Designing a minibinder against a bacterial plasmid stabilization protein

The target is a plasmid stabilization protein from bacteria. Its site runs across helices and onto neighboring strands, mixing hydrophobic side chains with charged ones.

Target sequence: MTPISILHEAEIELWEAVQFYENRCAGLGLDFEREIKAAIELIQRSPGRWPLRKDGTRRYLIHRFPYFVVYLIHKGHVWIIAFAHCRRKPGYWSGRARRAEPRRRRRRE

Starting minibinder, 68 residues: MSKLIYRARIRAVDVETGEVRYEVELRAESPEALEKIIEQHRESHKELEKLFSGGPTEIKVEYLPPIQ

Backbone model:
């Protein structure tokens, strides 16, 4: 099974979306979580299925919500770097790819 | 007349650092529905937290006053 991780900035975006949808309709936030889990499972089963873009990322569009999952594959590891609302500026996640690496010792000054 | 909206604040607290990783407010049309949604969120969170680049979290639930 391909290892998969969610970057911190993407985690924030996930929960912001959950709150947004829950505010619109009780239980809709949970529906969004459920759709995200389904998307992650599809990506994990076939990480190379969606086209590689020039910026090194791949994107899966969630059918029920106007979000796509932005991810990349690095050394056999899938990194989800954004849950991006379709109206956000394309490529706003461009600085995040550097952080999609195995965990490292914290640097001190 | 407006019906009451029952709600709870959910905080995911990093087990190792004590920092709040996220906070979300869940809402429902009855106390029973609220409890069901909270439990469904706990289950969903448990599955997703395995994938977060941070460490494990603990869910804390705070019940809030209903609103109209």
């Amino acid at each position: 099974m391909t290892p998969i991780s969610i970057l911190h900035e993407a985690e924030i975006e996930l929960w912001e979306a959950v709150q947004f949808y829950e505010n619109r309709c009780a239980g809709l936030g949970l529906d969004f979580e459920r759709e995200i889990k389904a998307a992650i499972e599809l990506i994990q089963r076939s990480p190379g299925r969606w086209p590689l873009r020039k910026d090194g990322t791949r994107r899966y569009l969630i059918h029920r919500f106007p979000y796509f999952v932005v991810y990349l594959i690095h050394k056999g590891h899938v990194w989800i770097i954004a849950f991006a609302h379709c109206r956000r500026k394309p490529g706003y996640w461009s600085g995040r790819a550097r952080r999609a690496e195995p965990r490292r010792r914290r640097r001190r000054e | 007349m407006s019906k009451l909206i029952y709600r709870a604040r959910i905080r995911a607290v990093d087990v190792e650092t004590g920092e709040v990783r996220y906070e979300v407010e869940l809402r429902a049309e009855s106390p029973e529905a609220l409890e069901k949604i909270i439990e469904q969120h706990r289950e969903s969170h448990k599955e997703l937290e395995k994938l977060f680049s941070g460490g494990p979290t603990e869910i804390k639930v705070e019940y809030l006053p209903p609103i109209q």

Every structure and outcome here is a computed view of the interface, and none comes from a laboratory measurement. Each round makes one or two replacements in the baseline, the best design so far, and is judged against it.

1. Problem: Should proline in place of Arg27, on the binder's second strand, be considered a gain for binding? Solution: No, it is predicted to be neutral, and the baseline stays. Arg27 rests against target Ala26 and makes a backbone hydrogen bond to target Glu22. Proline, which has no backbone amide hydrogen, keeps the packing but lacks the bond. Elsewhere, binder His41 leaves target Trp15, while binder Ser44 gains a hydrogen bond to target Lys37. The changes may be minor, or they may cancel.

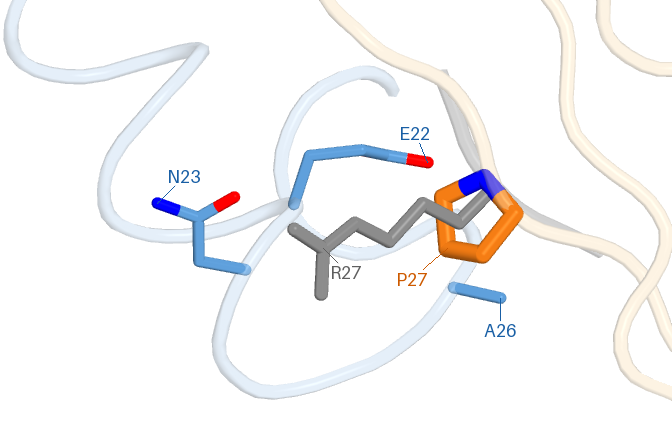
Proline (orange, the new side chain) in place of binder Arg27 (gray, the old), with target Glu22, Asn23 and Ala26 in blue. Only one of the repeated predictions is pictured each time, with dashes for its possible hydrogen bonds; only those that persist from model to model count as bonds in the text.

2. Problem: How does the binder fare with asparagine in place of Arg21 on the second strand and leucine in place of His41 on the first helix? Solution: It is predicted to underperform the baseline, so neither is kept. Arg21 forms a salt bridge with target Glu11, whereas the shorter, neutral asparagine lies against target His8. Leucine contacts target Trp15 and Leu30 but cannot reproduce histidine's hydrogen bond to target Glu33. Losing polar partners for these glutamates plausibly hurts, though we cannot divide the blame.

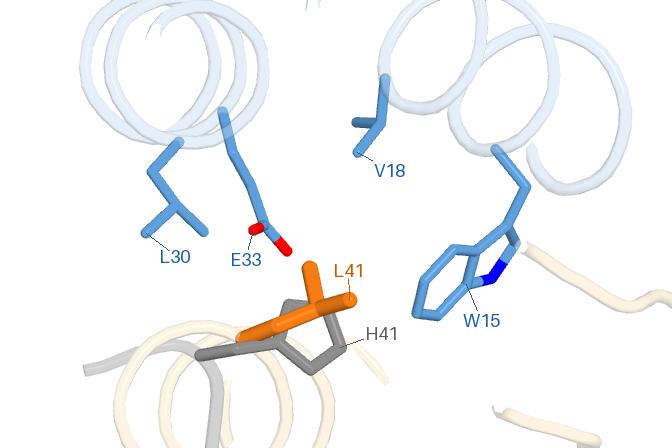
Leucine in place of binder His41, with target Trp15, Val18, Leu30 and Glu33.

3. Problem: With glutamine in place of Glu47 on the first helix and asparagine in place of Phe52 in the following loop, the binder matches the baseline. True or false? Solution: False; predicted binding is far worse, and we discard the pair. Glutamine sits more closely against target Lys37 than glutamate does. Phe52, however, nestles among target Ile6, Glu11, Leu14 and Trp15, where asparagine offers only a hydrogen bond to Glu11. The binder shifts, and its Ser53 loses its hydrogen bonding to target Ile6. Vacating that largely hydrophobic patch is the likelier cause.

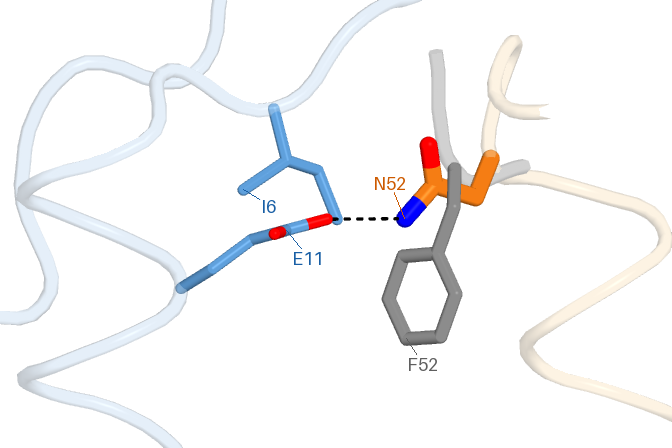
Asparagine in place of binder Phe52, with target Ile6 and Glu11 and the old binder overlaid on the new pose.

4. Problem: Would you keep a binder with tyrosine in place of helix residue Gln40 and leucine in place of loop residue Phe52? Solution: Drop it; predicted binding suffers badly. In the baseline, Gln40 leans on target Leu30, and Phe52 fills the patch beside target Leu14. The variant cannot be placed reliably on the target, so we have no new contacts to read. Leucine may be a poor substitute for the broad aromatic ring, but the bulky tyrosine could also be responsible.

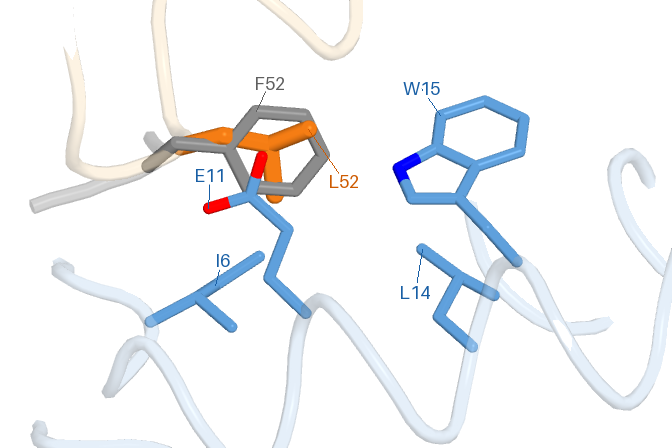
Leucine in place of binder Phe52, with target Ile6, Glu11, Leu14 and Trp15.

5. Problem: Is binding impaired by alanine in place of Leu48, on the binder's first helix? Solution: Yes, severely in the prediction, so leucine stays. Leu48 lies against target Trp15 and Lys37, whose ring and long carbon chain both suit a hydrophobic neighbor. With alanine, no trustworthy arrangement of the complex emerges. This replacement comes alone, so the loss belongs to it; presumably a methyl group is too small to fill the space.

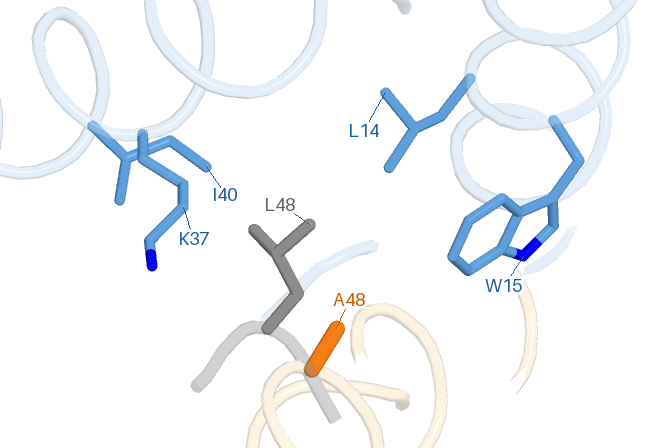
Alanine in place of binder Leu48, with target Leu14, Trp15, Lys37 and Ile40.

6. Problem: Good or bad for binding: isoleucine in place of Leu51, at the end of the binder's first helix? Solution: Neither, as modelled, and the baseline stands. Both side chains meet target Ile4, Ile6 and Ile40, and both residues hydrogen-bond to Ile6 backbone to backbone. Binder Arg27 loses its bond to target Glu22, and binder Ser53 its contact with target Trp79, at no evident cost. The target's isoleucine cluster seems to accept either hydrophobic shape.

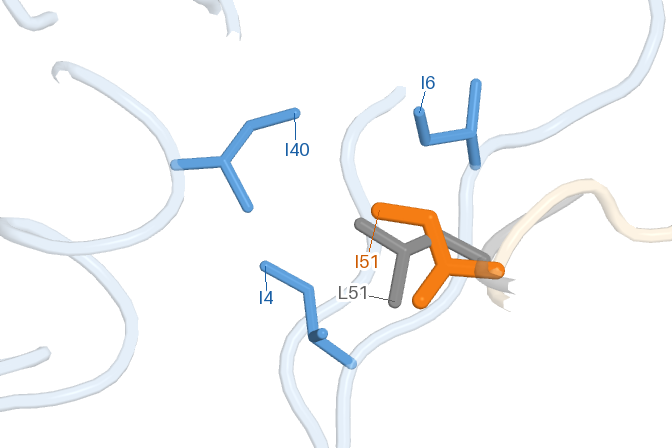
Isoleucine in place of binder Leu51, with target Ile4, Ile6 and Ile40.

7. Problem: Should aspartate in place of Val24 with arginine in place of Leu26, both on the binder's second strand, count as a gain? Solution: No, the pair loses predicted binding and is set aside. Val24 covers target Val18 and Gln19, and Leu26 lies on target Glu22. Both charged replacements hydrogen-bond to Gln19 instead. The binder moves, losing the strand's backbone bonds to target Gln19 and Glu22 and the bond from its His41 to target Glu33. Nonpolar side chains here probably help seat the strand against the target helix.

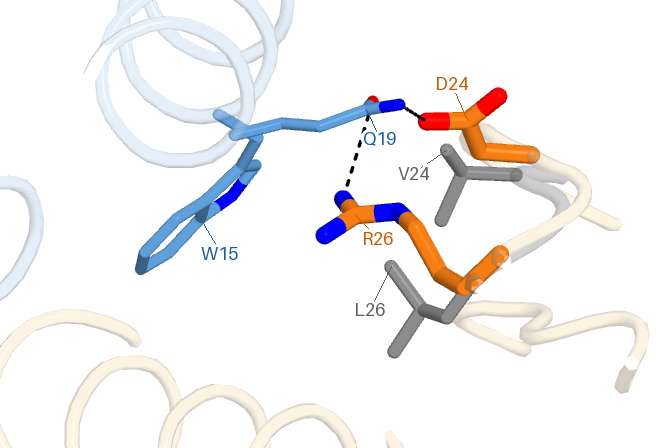
Aspartate and arginine in place of binder Val24 and Leu26, with target Trp15 and Gln19 and the old binder overlaid on the new pose.

8. Problem: How does leucine in place of Ile37, on the first helix, affect this binder? Solution: It is expected to outperform the baseline, and it becomes the new one. Isoleucine only grazes target Gly27, and leucine only grazes target Glu22 and Gly27. Binder Ser44 gains a hydrogen bond to target Lys37 while binder Arg27 loses its bond to Glu22, but the same exchange accompanies the neutral first round. The contacts do not explain the gain; leucine's greater preference for helices may contribute.

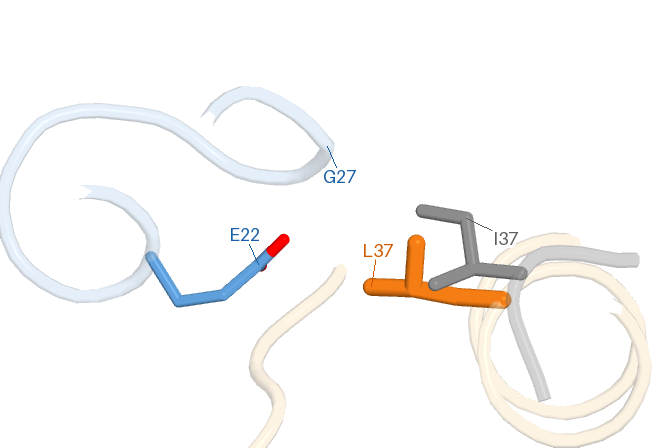
Leucine in place of binder Ile37, with target Glu22 and Gly27.

9. Problem: Phenylalanine in place of Leu37 and lysine in place of His41, both on the binder's first helix, leave binding about equal. True or false? Solution: False; the variant is predicted to bind better, and both replacements enter the baseline. Phenylalanine settles onto target Gly27 and Leu30, where leucine scarcely reaches the surface. In the outgoing baseline, His41 hydrogen-bonds to target Glu22 and Glu33; lysine runs along target Leu30 and forms a salt bridge with Glu33. Fuller packing and charge pairing together seem to outweigh the loss of binder Arg21's salt bridge and binder Val24's packing.

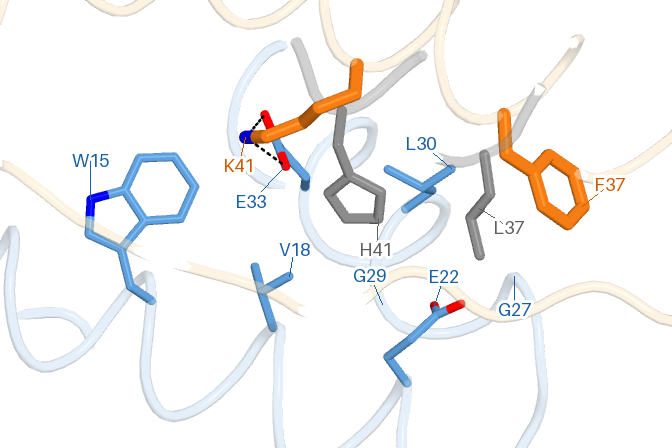
Lysine and phenylalanine in place of binder His41 and Leu37, with target residues including Glu22, Gly27, Leu30 and Glu33.

10. Problem: Would you keep tyrosines in place of both Lys41 and Ser44 on the binder's first helix? Solution: Drop them; computed binding falls sharply. Tyr41 hydrogen-bonds to target Glu22 and the backbone of target Leu30, Tyr44 bonds to target Arg34, and both pack broadly. Yet target Glu33 loses its salt bridge from lysine and its hydrogen bond from serine, and the binder is displaced. The large rings may crowd this spot, so a longer list of contacts need not mean a better fit.

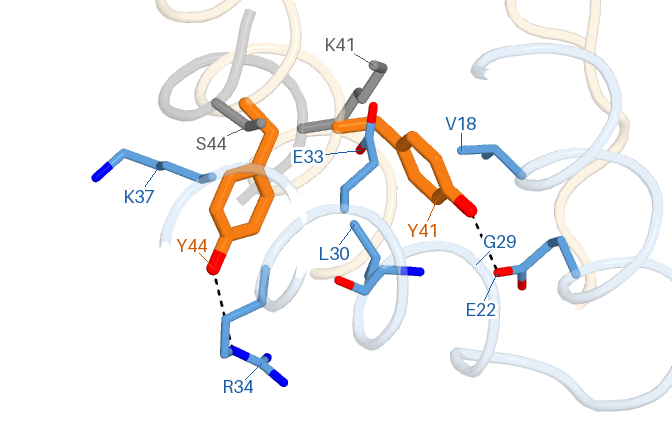
Tyrosines in place of binder Lys41 and Ser44, with target residues including Glu22, Leu30, Glu33, Arg34 and Lys37.

11. Problem: Is binding impaired by tyrosine in place of Leu51, at the end of that helix? Solution: No, it is preserved in the prediction, and the baseline keeps leucine. Tyrosine retains the backbone bond to target Ile6 and the packing against target Ile6 and Ile40, and also reaches target Ile4. Taken with round 6, this suggests that several sizable side chains can supply the nonpolar surface needed here.

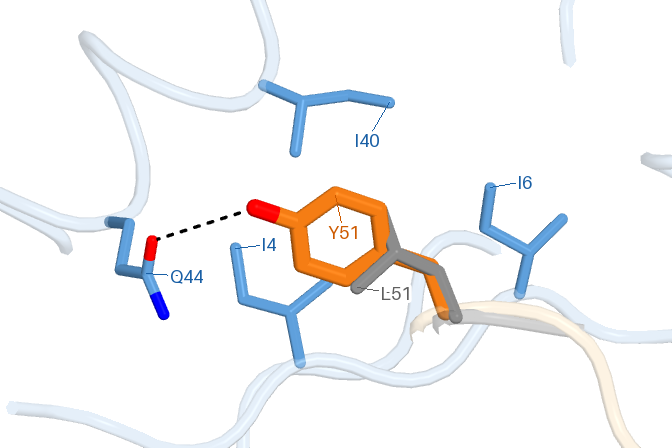
Tyrosine in place of binder Leu51, with target Ile4, Ile6, Ile40 and Gln44.

12. Problem: Good or bad for binding: leucine in place of the binder's helix residue Lys41? Solution: Bad, by a large predicted margin, so lysine stays. Leucine touches target Trp15 and Leu30 but forfeits the salt bridge with target Glu33, and binder Phe52 loses contact with Trp15. Binder Arg21 regains its bridge to target Glu11 without rescuing the design. This lone replacement supports what round 2 suggests: position 41 probably needs a polar partner for Glu33.

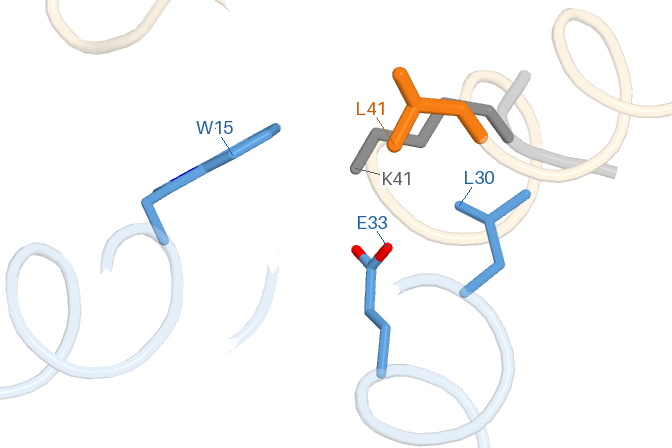
Leucine in place of binder Lys41, with target Trp15, Leu30 and Glu33.

13. Problem: Should isoleucine in place of Tyr22, on the binder's second strand, be considered a gain? Solution: No, it loses a great deal of predicted binding and is not kept. Both side chains rest on target Trp15. The variant even adds binder Arg21's salt bridge to target Glu11 and binder Ser53's backbone bond to target Ile6. The contacts leave this loss unexplained.

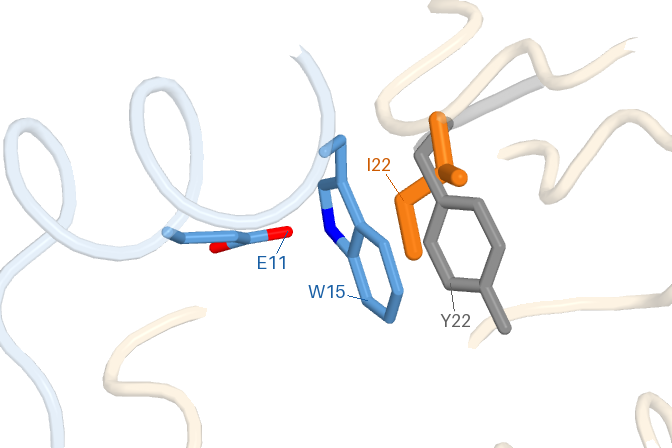
Isoleucine in place of binder Tyr22, with target Glu11 and Trp15.

14. Problem: How does the binder compare with the baseline given aspartate in place of Glu23 and lysine in place of Glu25, on the same strand? Solution: It is predicted to underperform, and both glutamates stay. Position 23 merely brushes target Gln19 either way. Glu25 makes a backbone hydrogen bond to Gln19, whereas lysine lacks it and only skims target Glu22. Binder Arg27's backbone bond goes too. The replacements may alter how the strand lies, though neither is tested alone.

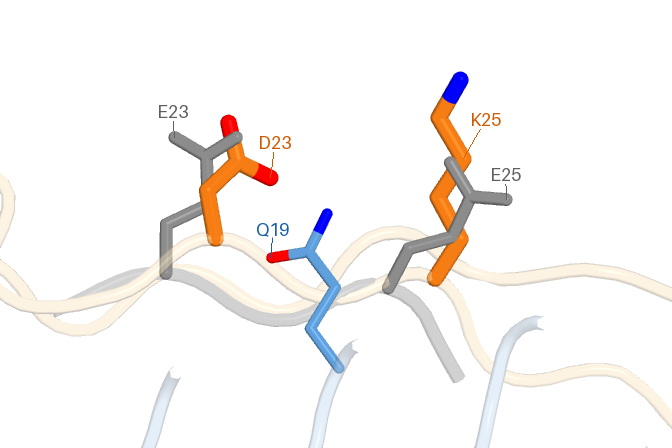
Lysine and aspartate in place of binder Glu25 and Glu23, with target Gln19.

15. Problem: With glycine in place of strand residue Tyr22, the binder holds the target about as well as the baseline does. True or false? Solution: False; predicted binding is better, and glycine joins the baseline. Unlike tyrosine, glycine hardly meets target Trp15, but Ala12 on the binder's first strand now packs against that ring. Binder Val24 regains target Val18 and binder Arg21 bridges to target Glu11, while binder Arg27 lets go of target Glu22 and Ala26. The bridge also appears in round 13, so it is unlikely to be the whole reason. Perhaps glycine gives Trp15 room that neither tyrosine nor branched isoleucine allows.

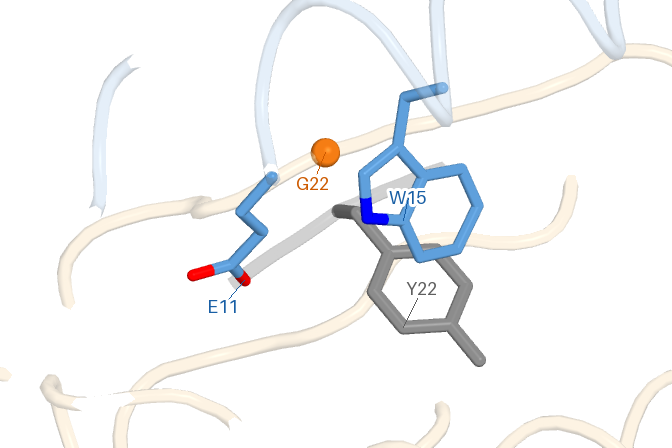
Glycine in place of binder Tyr22, with target Glu11 and Trp15.

16. Problem: Would you keep asparagine in place of Gln40 together with histidine in place of Leu48, both on the binder's first helix? Solution: Drop them; modelled binding suffers. The shorter asparagine nearly loses touch with target Leu30. Leu48, now lying on target Glu33 and Lys37, gives way to a more polar ring against target Leu14 and Glu33. Either replacement could matter, though round 5 gives us reason to suspect the loss of leucine.

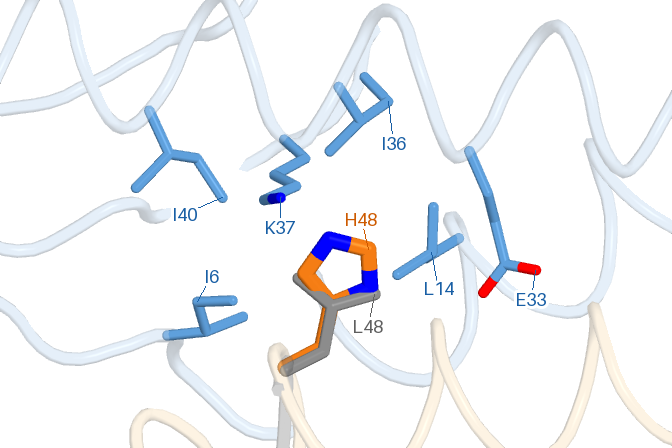
Histidine in place of binder Leu48, with target residues including Leu14, Glu33 and Lys37.

The best design overall is the one from round 15. It carries Gly22, Phe37 and Lys41, ranks far above the start in predicted binding, and has a confidently modelled interface.

Final sequence: MSKLIYRARIRAVDVETGEVRGEVELRAESPEALEKFIEQKRESHKELEKLFSGGPTEIKVEYLPPIQ

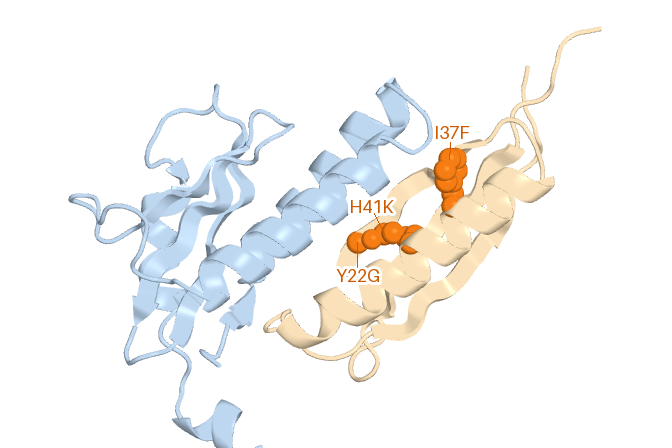
The whole final complex, with the target pale blue, the binder pale orange and the side chains that differ from the start as orange spheres.

What, then, does this target want from a binder? Along the binder's helix, the predictions favor Lys41 and a small polar Ser44 facing target Glu33, accompanied by Phe37 over target Gly27 and Leu30. They favor leucine at 48 against target Glu33 and Lys37, and, on the evidence of paired replacements, phenylalanine at 52 among target Ile6, Glu11 and Leu14. Position 51 accepts leucine, isoleucine or tyrosine, while its backbone and that of binder Ser53 bond to target Ile6.

On the binder's strands, the predictions favor glycine at 22, with Ala12 meeting target Trp15, and nonpolar side chains at 24 and 26. The best design also keeps Arg21 paired with target Glu11 and the backbone of Glu25 bonded to target Gln19. The predictions argue against isoleucine at 22, charges at 24 and 26 together, leucine at 41, tyrosines at 41 and 44 together, and smaller or more polar side chains at 48 and 52.